# Mutational analysis of a nanobody designed against an archease domain

Target, an archease domain-containing protein from Candidatus Kaiserbacteria: MSYSFHEHTADVRMHVESKSFPALFRQSLLGVFEFLRPIALPPKVEHTIDVRSPDSSALLVDFLNEALSQALANKETYDSVQFLSLHSGALRAKLRGHRISSFGEDIKAITYHEAKVQQDEKGVWHAHIVFDI

Starting nanobody (VHH): QVQLQESGGGSVQAGGSLKLSCAASGRTLSDYSVGWFRQAPGQDREFVATILLFNILIYADSVKGRFTISRDNAKNTGYLQMNSLKPEDTAVYYCAATDPLRGRAEDPKYYWGQGTQVTVSS

The target site comprises a strand running from V12 to E17, a helical surface bearing Q27, L30, G31, E34 and F35, and nearby residues including the R37–P42 loop. In the starting nanobody, CDR2 pairs with the strand through backbone hydrogen bonds, L57 with target H15 and Y59 with target R13. Binder I56 and I58 contact both strand and helix, while L52, F54 and CDR3 residue P100 rest on the helix. Framework residues D61 and K64 form salt bridges with target R13 and E114, respectively.

All structures and outcomes here come from computation rather than measurement. Numbering is sequential along each chain and follows no antibody scheme. Mutations are always in the binder, and each design is built from and compared with the best design so far.

## 1. L52H/I56M/P100V

Our calculations indicate that L52H/I56M/P100V strongly disfavors complex formation. Originally, L52 lies against target G31 and E34, P100 against target E34, and I56 among target M14, V16, Q27, L30 and G31. The variant cannot be placed reliably, so its contacts are unknown. A polar ring at 52 or a longer, flexible chain at 56 may fit poorly, but the effects cannot be separated. The starting design is kept.

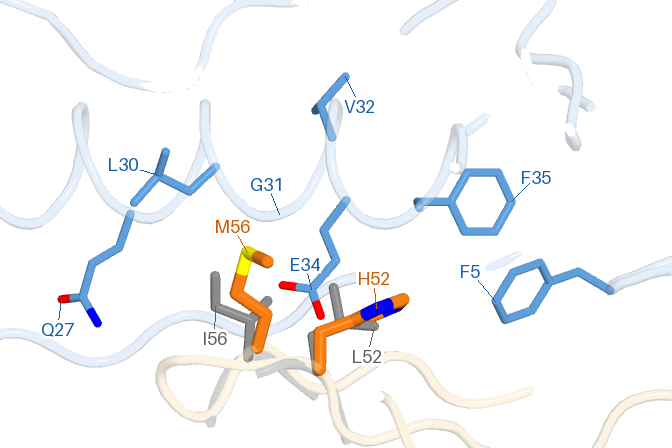
I56M and L52H laid onto the earlier pose near target Q27, L30, G31 and E34, with old side chains gray, new ones orange and target residues blue. Dashes in these pictures mark polar contacts in a single prediction; the text goes by what most predictions agree on, which may be fewer bonds.

## 2. I56L/L57D/P100F

For I56L/L57D/P100F, the predicted verdict is a severely impaired binder. No dependable binding mode emerges. Leucine alters the branching of a closely packed side chain, aspartate is a poor strand former where the backbone pairs with target H15, and phenylalanine adds bulk beside target E34. Any of these could contribute, and none is retained.

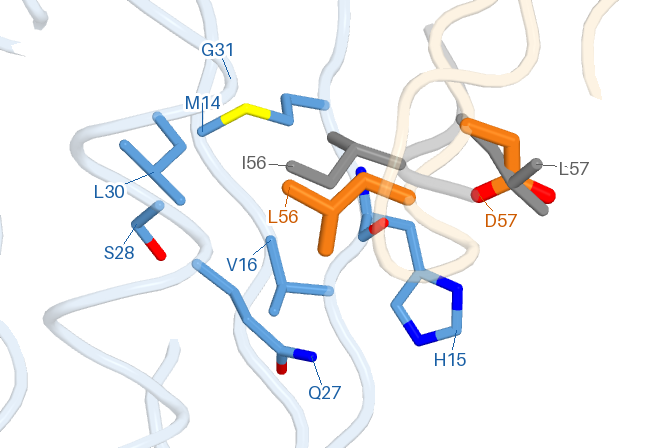
I56L and L57D with target M14, H15, V16 and Q27.

## 3. I58Q

I58Q is expected to bind far more loosely than the best design so far. I58 sits against target V12, M14 and F35, whereas the glutamine variant has no well-defined position on the target. This single mutation suggests that the hydrophobic patch cannot satisfy the hydrogen-bonding needs of an amide. Isoleucine stays.

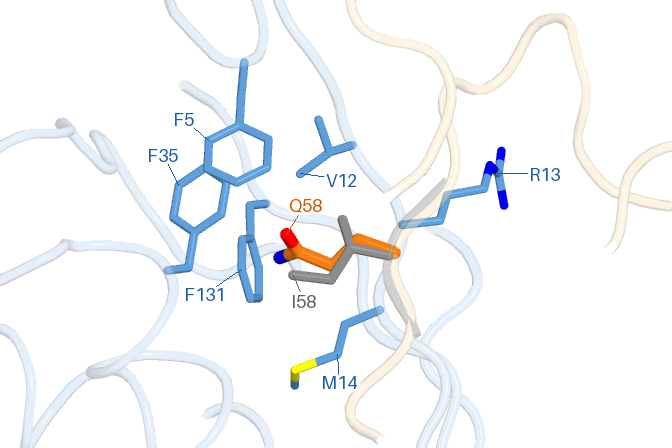
I58Q laid onto the earlier pose beside target V12, M14, F35 and F131.

## 4. L52Y/L57V

The calculations show L52Y/L57V strongly disfavoring association. The model is too uncertain to say what becomes of the contacts with target G31, E34 and H15. Tyrosine may be too large for the space over target G31, although the shorter valine at 57 could also be responsible. The starting design remains in place.

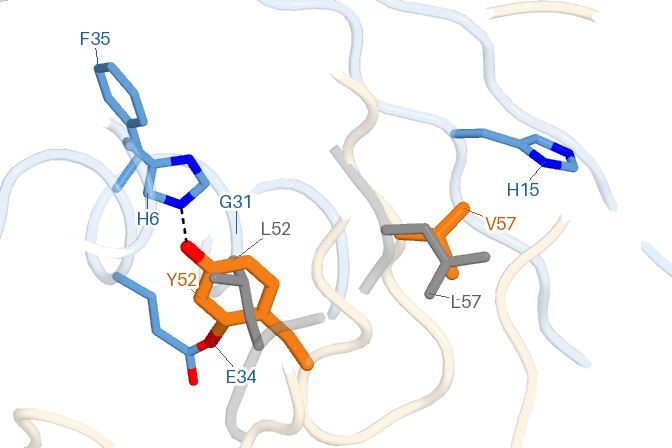
L52Y and L57V with target H15, G31, E34 and F35.

## 5. L57F/E106G/P108G

The computed verdict on L57F/E106G/P108G is an improved binder. F57 preserves the backbone bond to target H15 and now also lies against that residue, as suits an aromatic ring. CDR3 positions 106 and 108, previously without stable contacts, graze target I39, and G108 also brushes target R37. New backbone bonds join N55 to target E17 and D61 to target D11. Ring packing and a more pliable CDR3 may both help. All three mutations are carried forward.

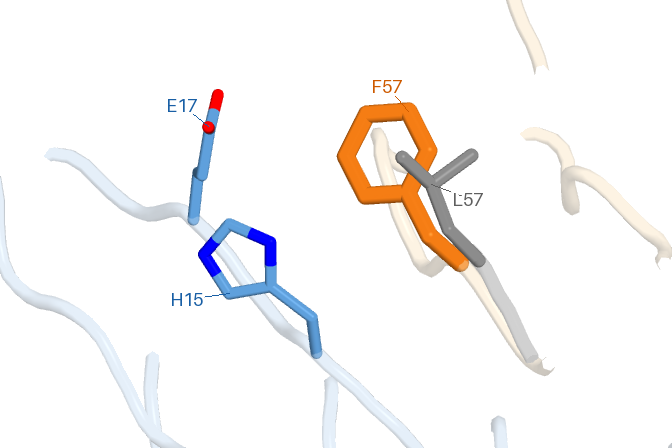
L57F beside target H15 and E17.

## 6. L52S/N55H

L52S/N55H is predicted to bind more loosely than design 5. Serine only skims target E34, where leucine covered both G31 and E34 of the target. H55 maintains the backbone bond to target E17, and G106 gains one to target A40. Reduced packing on the helix is a plausible cause, though N55H may share the cost. Neither mutation is kept.

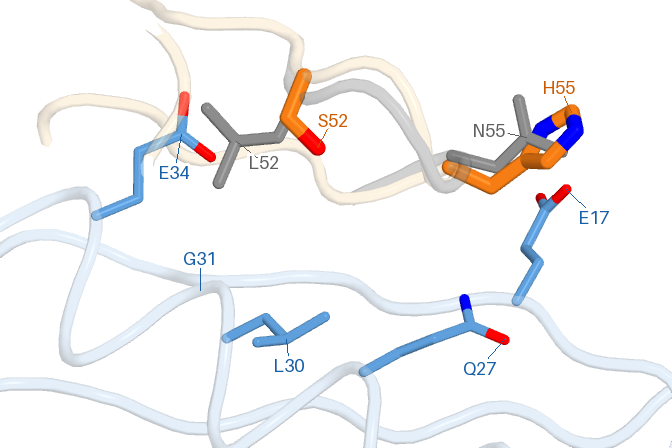
N55H and L52S with target E17, Q27, G31 and E34.

## 7. F54Y/I56Y/Y59L

Our calculations indicate that F54Y/I56Y/Y59L greatly hinders complex formation. Beforehand, F54 contacts target Q27 and L30, I56 fits between strand and helix, and Y59 pairs with target R13. Afterwards, no reliable arrangement is found. Crowding by tyrosine at 56 is a reasonable inference, but the mutation is not tested alone. Design 5 is retained.

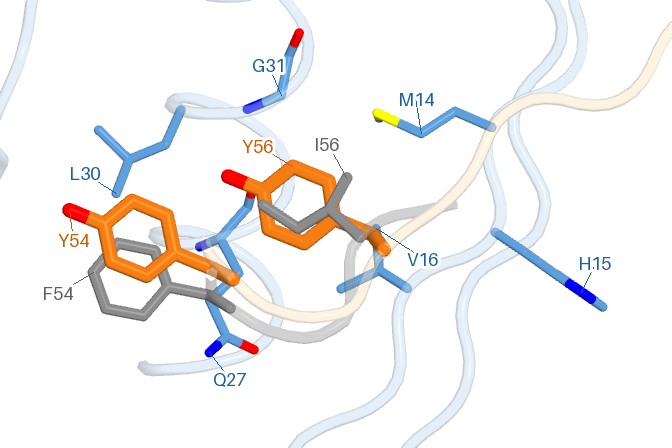
I56Y and F54Y with target M14, V16, Q27 and L30.

## 8. F54N/L101E

F54N/L101E is modelled as an improved binder. N54 gives up the contacts that phenylalanine made with target Q27 and L30, while its neighbor N55 gains a hydrogen bond to target Q27. Position 101 has no persistent partner before or after. Removing the ring may let N55 reach the helix, but the contacts explain the gain only in part. Both mutations are carried forward.

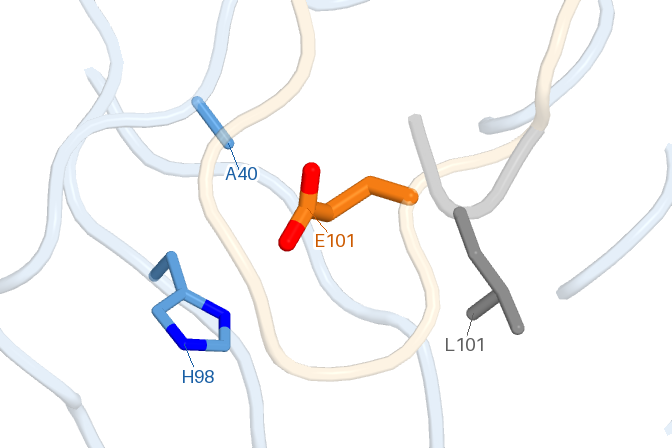
L101E with target A40 and H98.

## 9. Y110R

Y110R is predicted to bind more tightly than design 8. Tyrosine rested against target R37, and arginine instead forms a salt bridge with target E105, despite bringing a like charge near target R37. Elsewhere in CDR3, R102 gains a salt bridge with target E34, and G103 a backbone hydrogen bond to target D79. These interactions apparently outweigh the repulsion, and R110 is adopted.

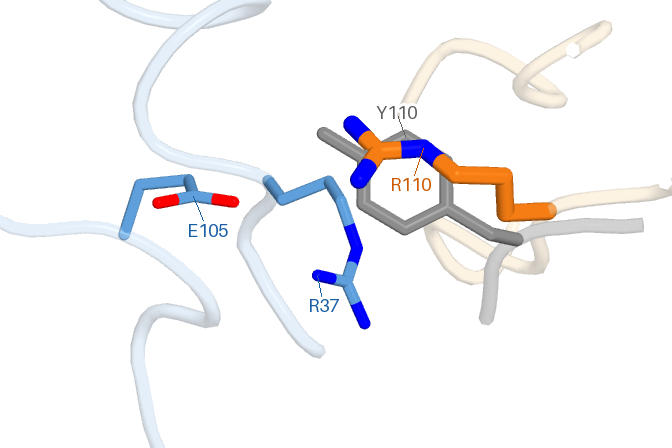
Y110R with target R37 and E105.

## 10. F57T/G108N

In the calculations, F57T/G108N strongly disfavors the complex. T57 keeps the backbone bond to target H15 but loses the packing against it, and N55 loses its bonds and packing with target E17. N108 adds packing to the existing backbone bond with target R37, and some helix contacts appear, without compensating. The pattern suggests that the ring at 57 supports the adjoining strand pairing, although neither mutation is isolated. Design 9 stands.

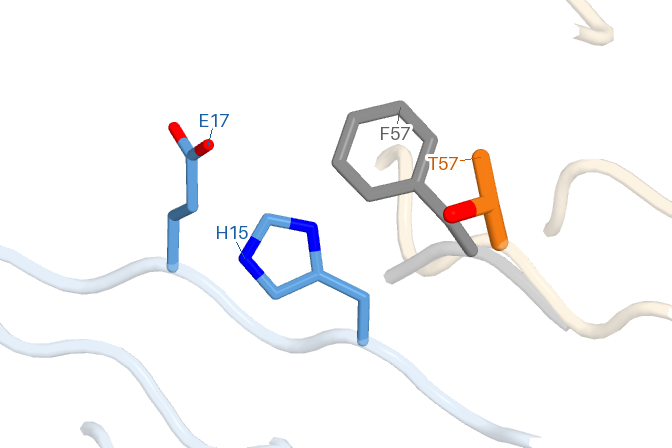
F57T beside target H15 and E17.

## 11. I56T

The predicted verdict on I56T is a greatly impaired binder. Threonine still touches target M14 and V16 but no longer reaches target Q27 and G31. N55 again separates from target E17, despite new helix contacts from S33, L52 and N54. Because threonine preserves β-branching, the loss probably reflects its smaller size and polar hydroxyl. Isoleucine is retained.

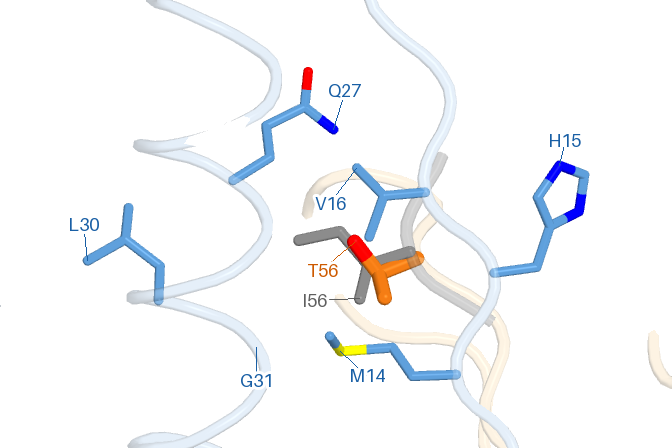
I56T among target M14, V16, Q27 and G31.

## 12. N55Q/T98Y/G103H

N55Q/T98Y/G103H is expected to bind more weakly than design 9. Q55 holds only the backbone pairing with target E17, losing its other contacts there and the bond to target Q27. Y98 adds a hydrogen bond to the backbone of target E34, and H103 leaves target D79 for target R37 and I39. The binder shifts, gaining framework contacts near the target's N terminus, while R102 loses its salt bridge with target E34. This rearrangement obscures individual effects, and the mutations are discarded.

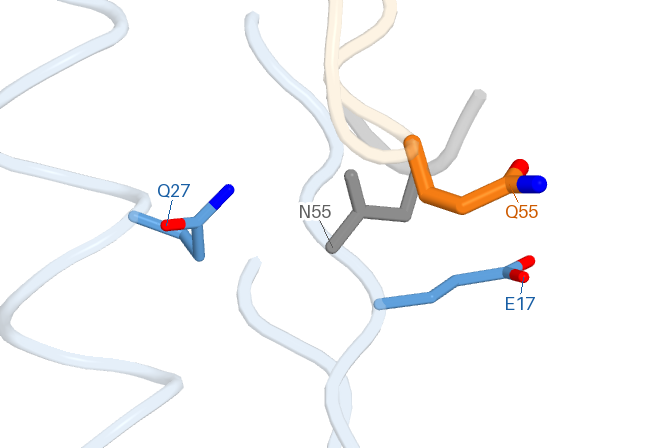
N55Q with target E17 and Q27.

## 13. L52V/E101V/G108Y

Our calculations indicate that L52V/E101V/G108Y favors complex formation. V52 preserves the packing on target E34, to which S33 now hydrogen bonds. V101 lightly brushes target E34, P38, A40 and D79, where glutamate had no lasting contact. Y108 keeps the backbone bond to target R37 and adds packing, consistent with the tendency of aromatic rings to lie along arginine. No single mutation can be credited, and all three are carried forward.

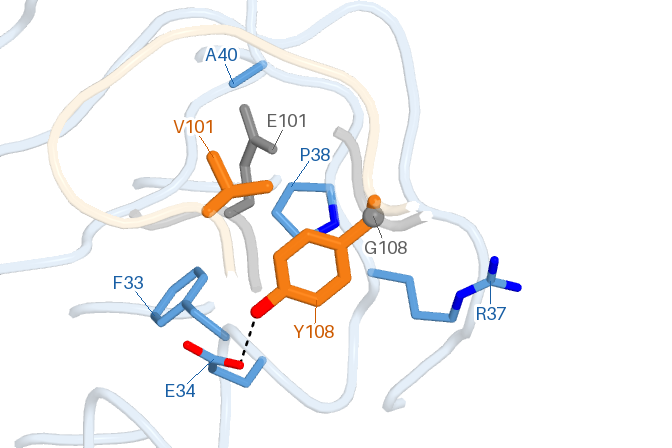
G108Y and E101V with target E34, R37, P38 and A40.

## 14. Y59V/G106K/R110G

Y59V/G106K/R110G is computed to be an impaired binder. V59 and K106 retain their backbone bonds to target R13 and A40, respectively. G110, however, loses the contact with target R37, F57 no longer packs against target E17, and the salt bridge from K64 to target E114 disappears. Preserved backbone bonds thus seem insufficient when the surrounding side-chain contacts thin out. Design 13 is kept.

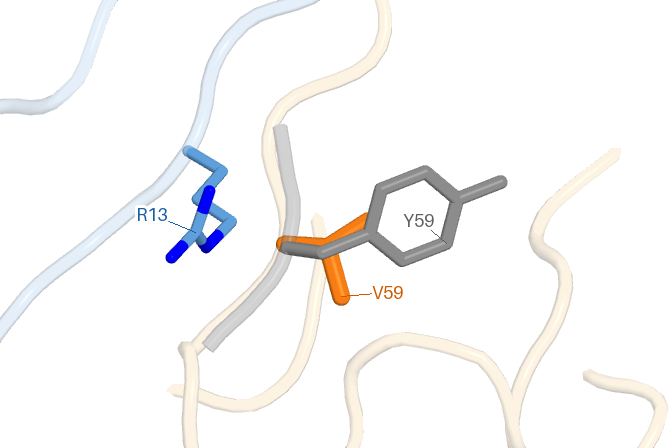
Y59V beside target R13.

## 15. N55L/D107S/Y108I

N55L/D107S/Y108I is predicted to bind much more loosely than design 13. L55 pairs with and rests against target E17, but lacks asparagine's additional hydrogen bonds to target E17 and Q27. S107 has only a glancing contact with target I39, against which aspartate packed, and I108 contacts target P38 as well as R37. K64 again loses target E114. The missing amide at 55 may account for part of the decline. None of the mutations is retained.

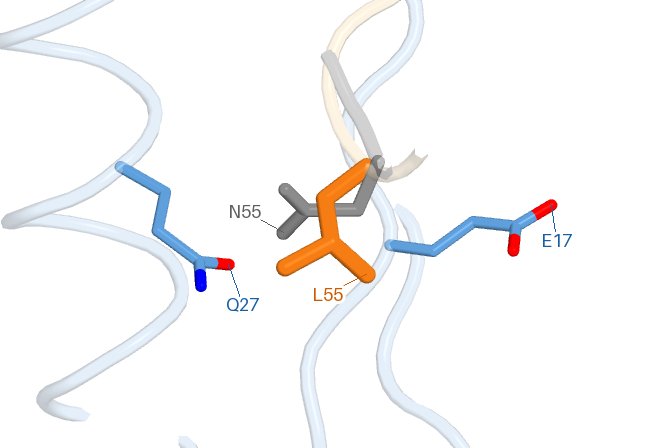
N55L with target E17 and Q27.

## 16. I56H

According to the calculations, I56H strongly disfavors association. Isoleucine contacts target M14, V16, Q27, L30 and G31, whereas the histidine variant yields no trustworthy complex. A flat, polar ring probably matches neither the shape nor the largely nonpolar lining of this pocket. Design 13 remains the best design so far.

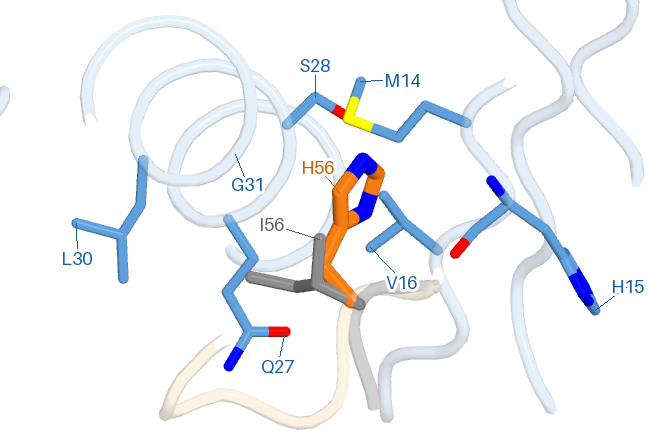
I56H laid onto the earlier pose among target M14, V16, Q27, L30 and G31.

## 17. V101T/Y108D

For V101T/Y108D, the predicted verdict is a roughly equivalent binder. D108 replaces tyrosine's packing and backbone bond at target R37 with a salt bridge. T101 remains peripheral, just reaching target P38, and R102 adds packing on target E34. Charge pairing appears able to substitute for aromatic packing at this arginine. With no clear gain, design 13 is kept.

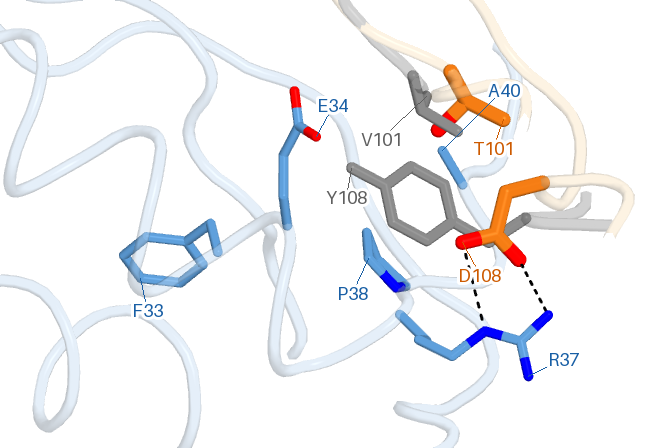
Y108D and V101T with target E34, R37 and P38.

## 18. I58L/R102H

I58L/R102H is expected to bind about as tightly as design 13. L58 keeps the contact with target M14 and exchanges target F35 for target V12 and F131, while F47 also leaves target F35. H102 loses arginine's packing on target L30 and salt bridge with target E34, and merely grazes target D79. Leucine seems compatible with the hydrophobic patch, although opposing effects of the two mutations could cancel. Neither is adopted.

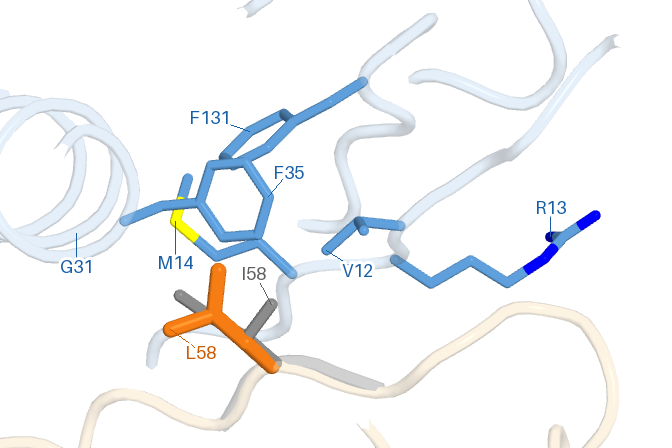
I58L among target V12, M14, F35 and F131.

## The resulting design and the target's preferences

Design 13 is the best overall, with a confidently modelled interface and a large predicted improvement over the start. Its net mutations are L52V/F54N/L57F/L101V/E106G/P108Y/Y110R.

Final nanobody: QVQLQESGGGSVQAGGSLKLSCAASGRTLSDYSVGWFRQAPGQDREFVATIVLNNIFIYADSVKGRFTISRDNAKNTGYLQMNSLKPEDTAVYYCAATDPVRGRAGDYKRYWGQGTQVTVSS

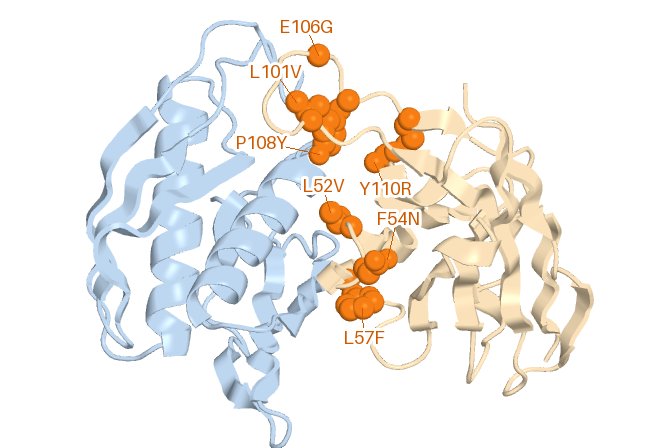
The whole final complex, with the target pale blue, the binder pale orange and side chains that differ from the start as orange spheres.

The predictions favor a binder whose CDR2 extends the target's sheet, with positions 55, 57 and 59 and framework residue 61 pairing with target E17, H15, R13 and D11, respectively. The clearest side-chain preferences lie between strand and helix: isoleucine at binder position 56, and an aliphatic residue, isoleucine or apparently leucine, at 58. Evidence from combined mutations also favors asparagine at 55 for its hydrogen bonds, phenylalanine at 57 against target H15, and valine or leucine at 52 against the helix.

In CDR3, the models favor arginine at 110, within reach of target E105 and R37, and a backbone that follows the target's R37–P42 loop. Position 108 can apparently meet target R37 with either tyrosine or aspartate, while 101 remains peripheral and 54 need not be aromatic.

Above all, the predictions argue against polar residues at binder positions 56 and 58. More tentatively, they disfavor rings or serine at 52, small side chains at 57, and replacement of N55 or Y59, even where the backbone pairing survives.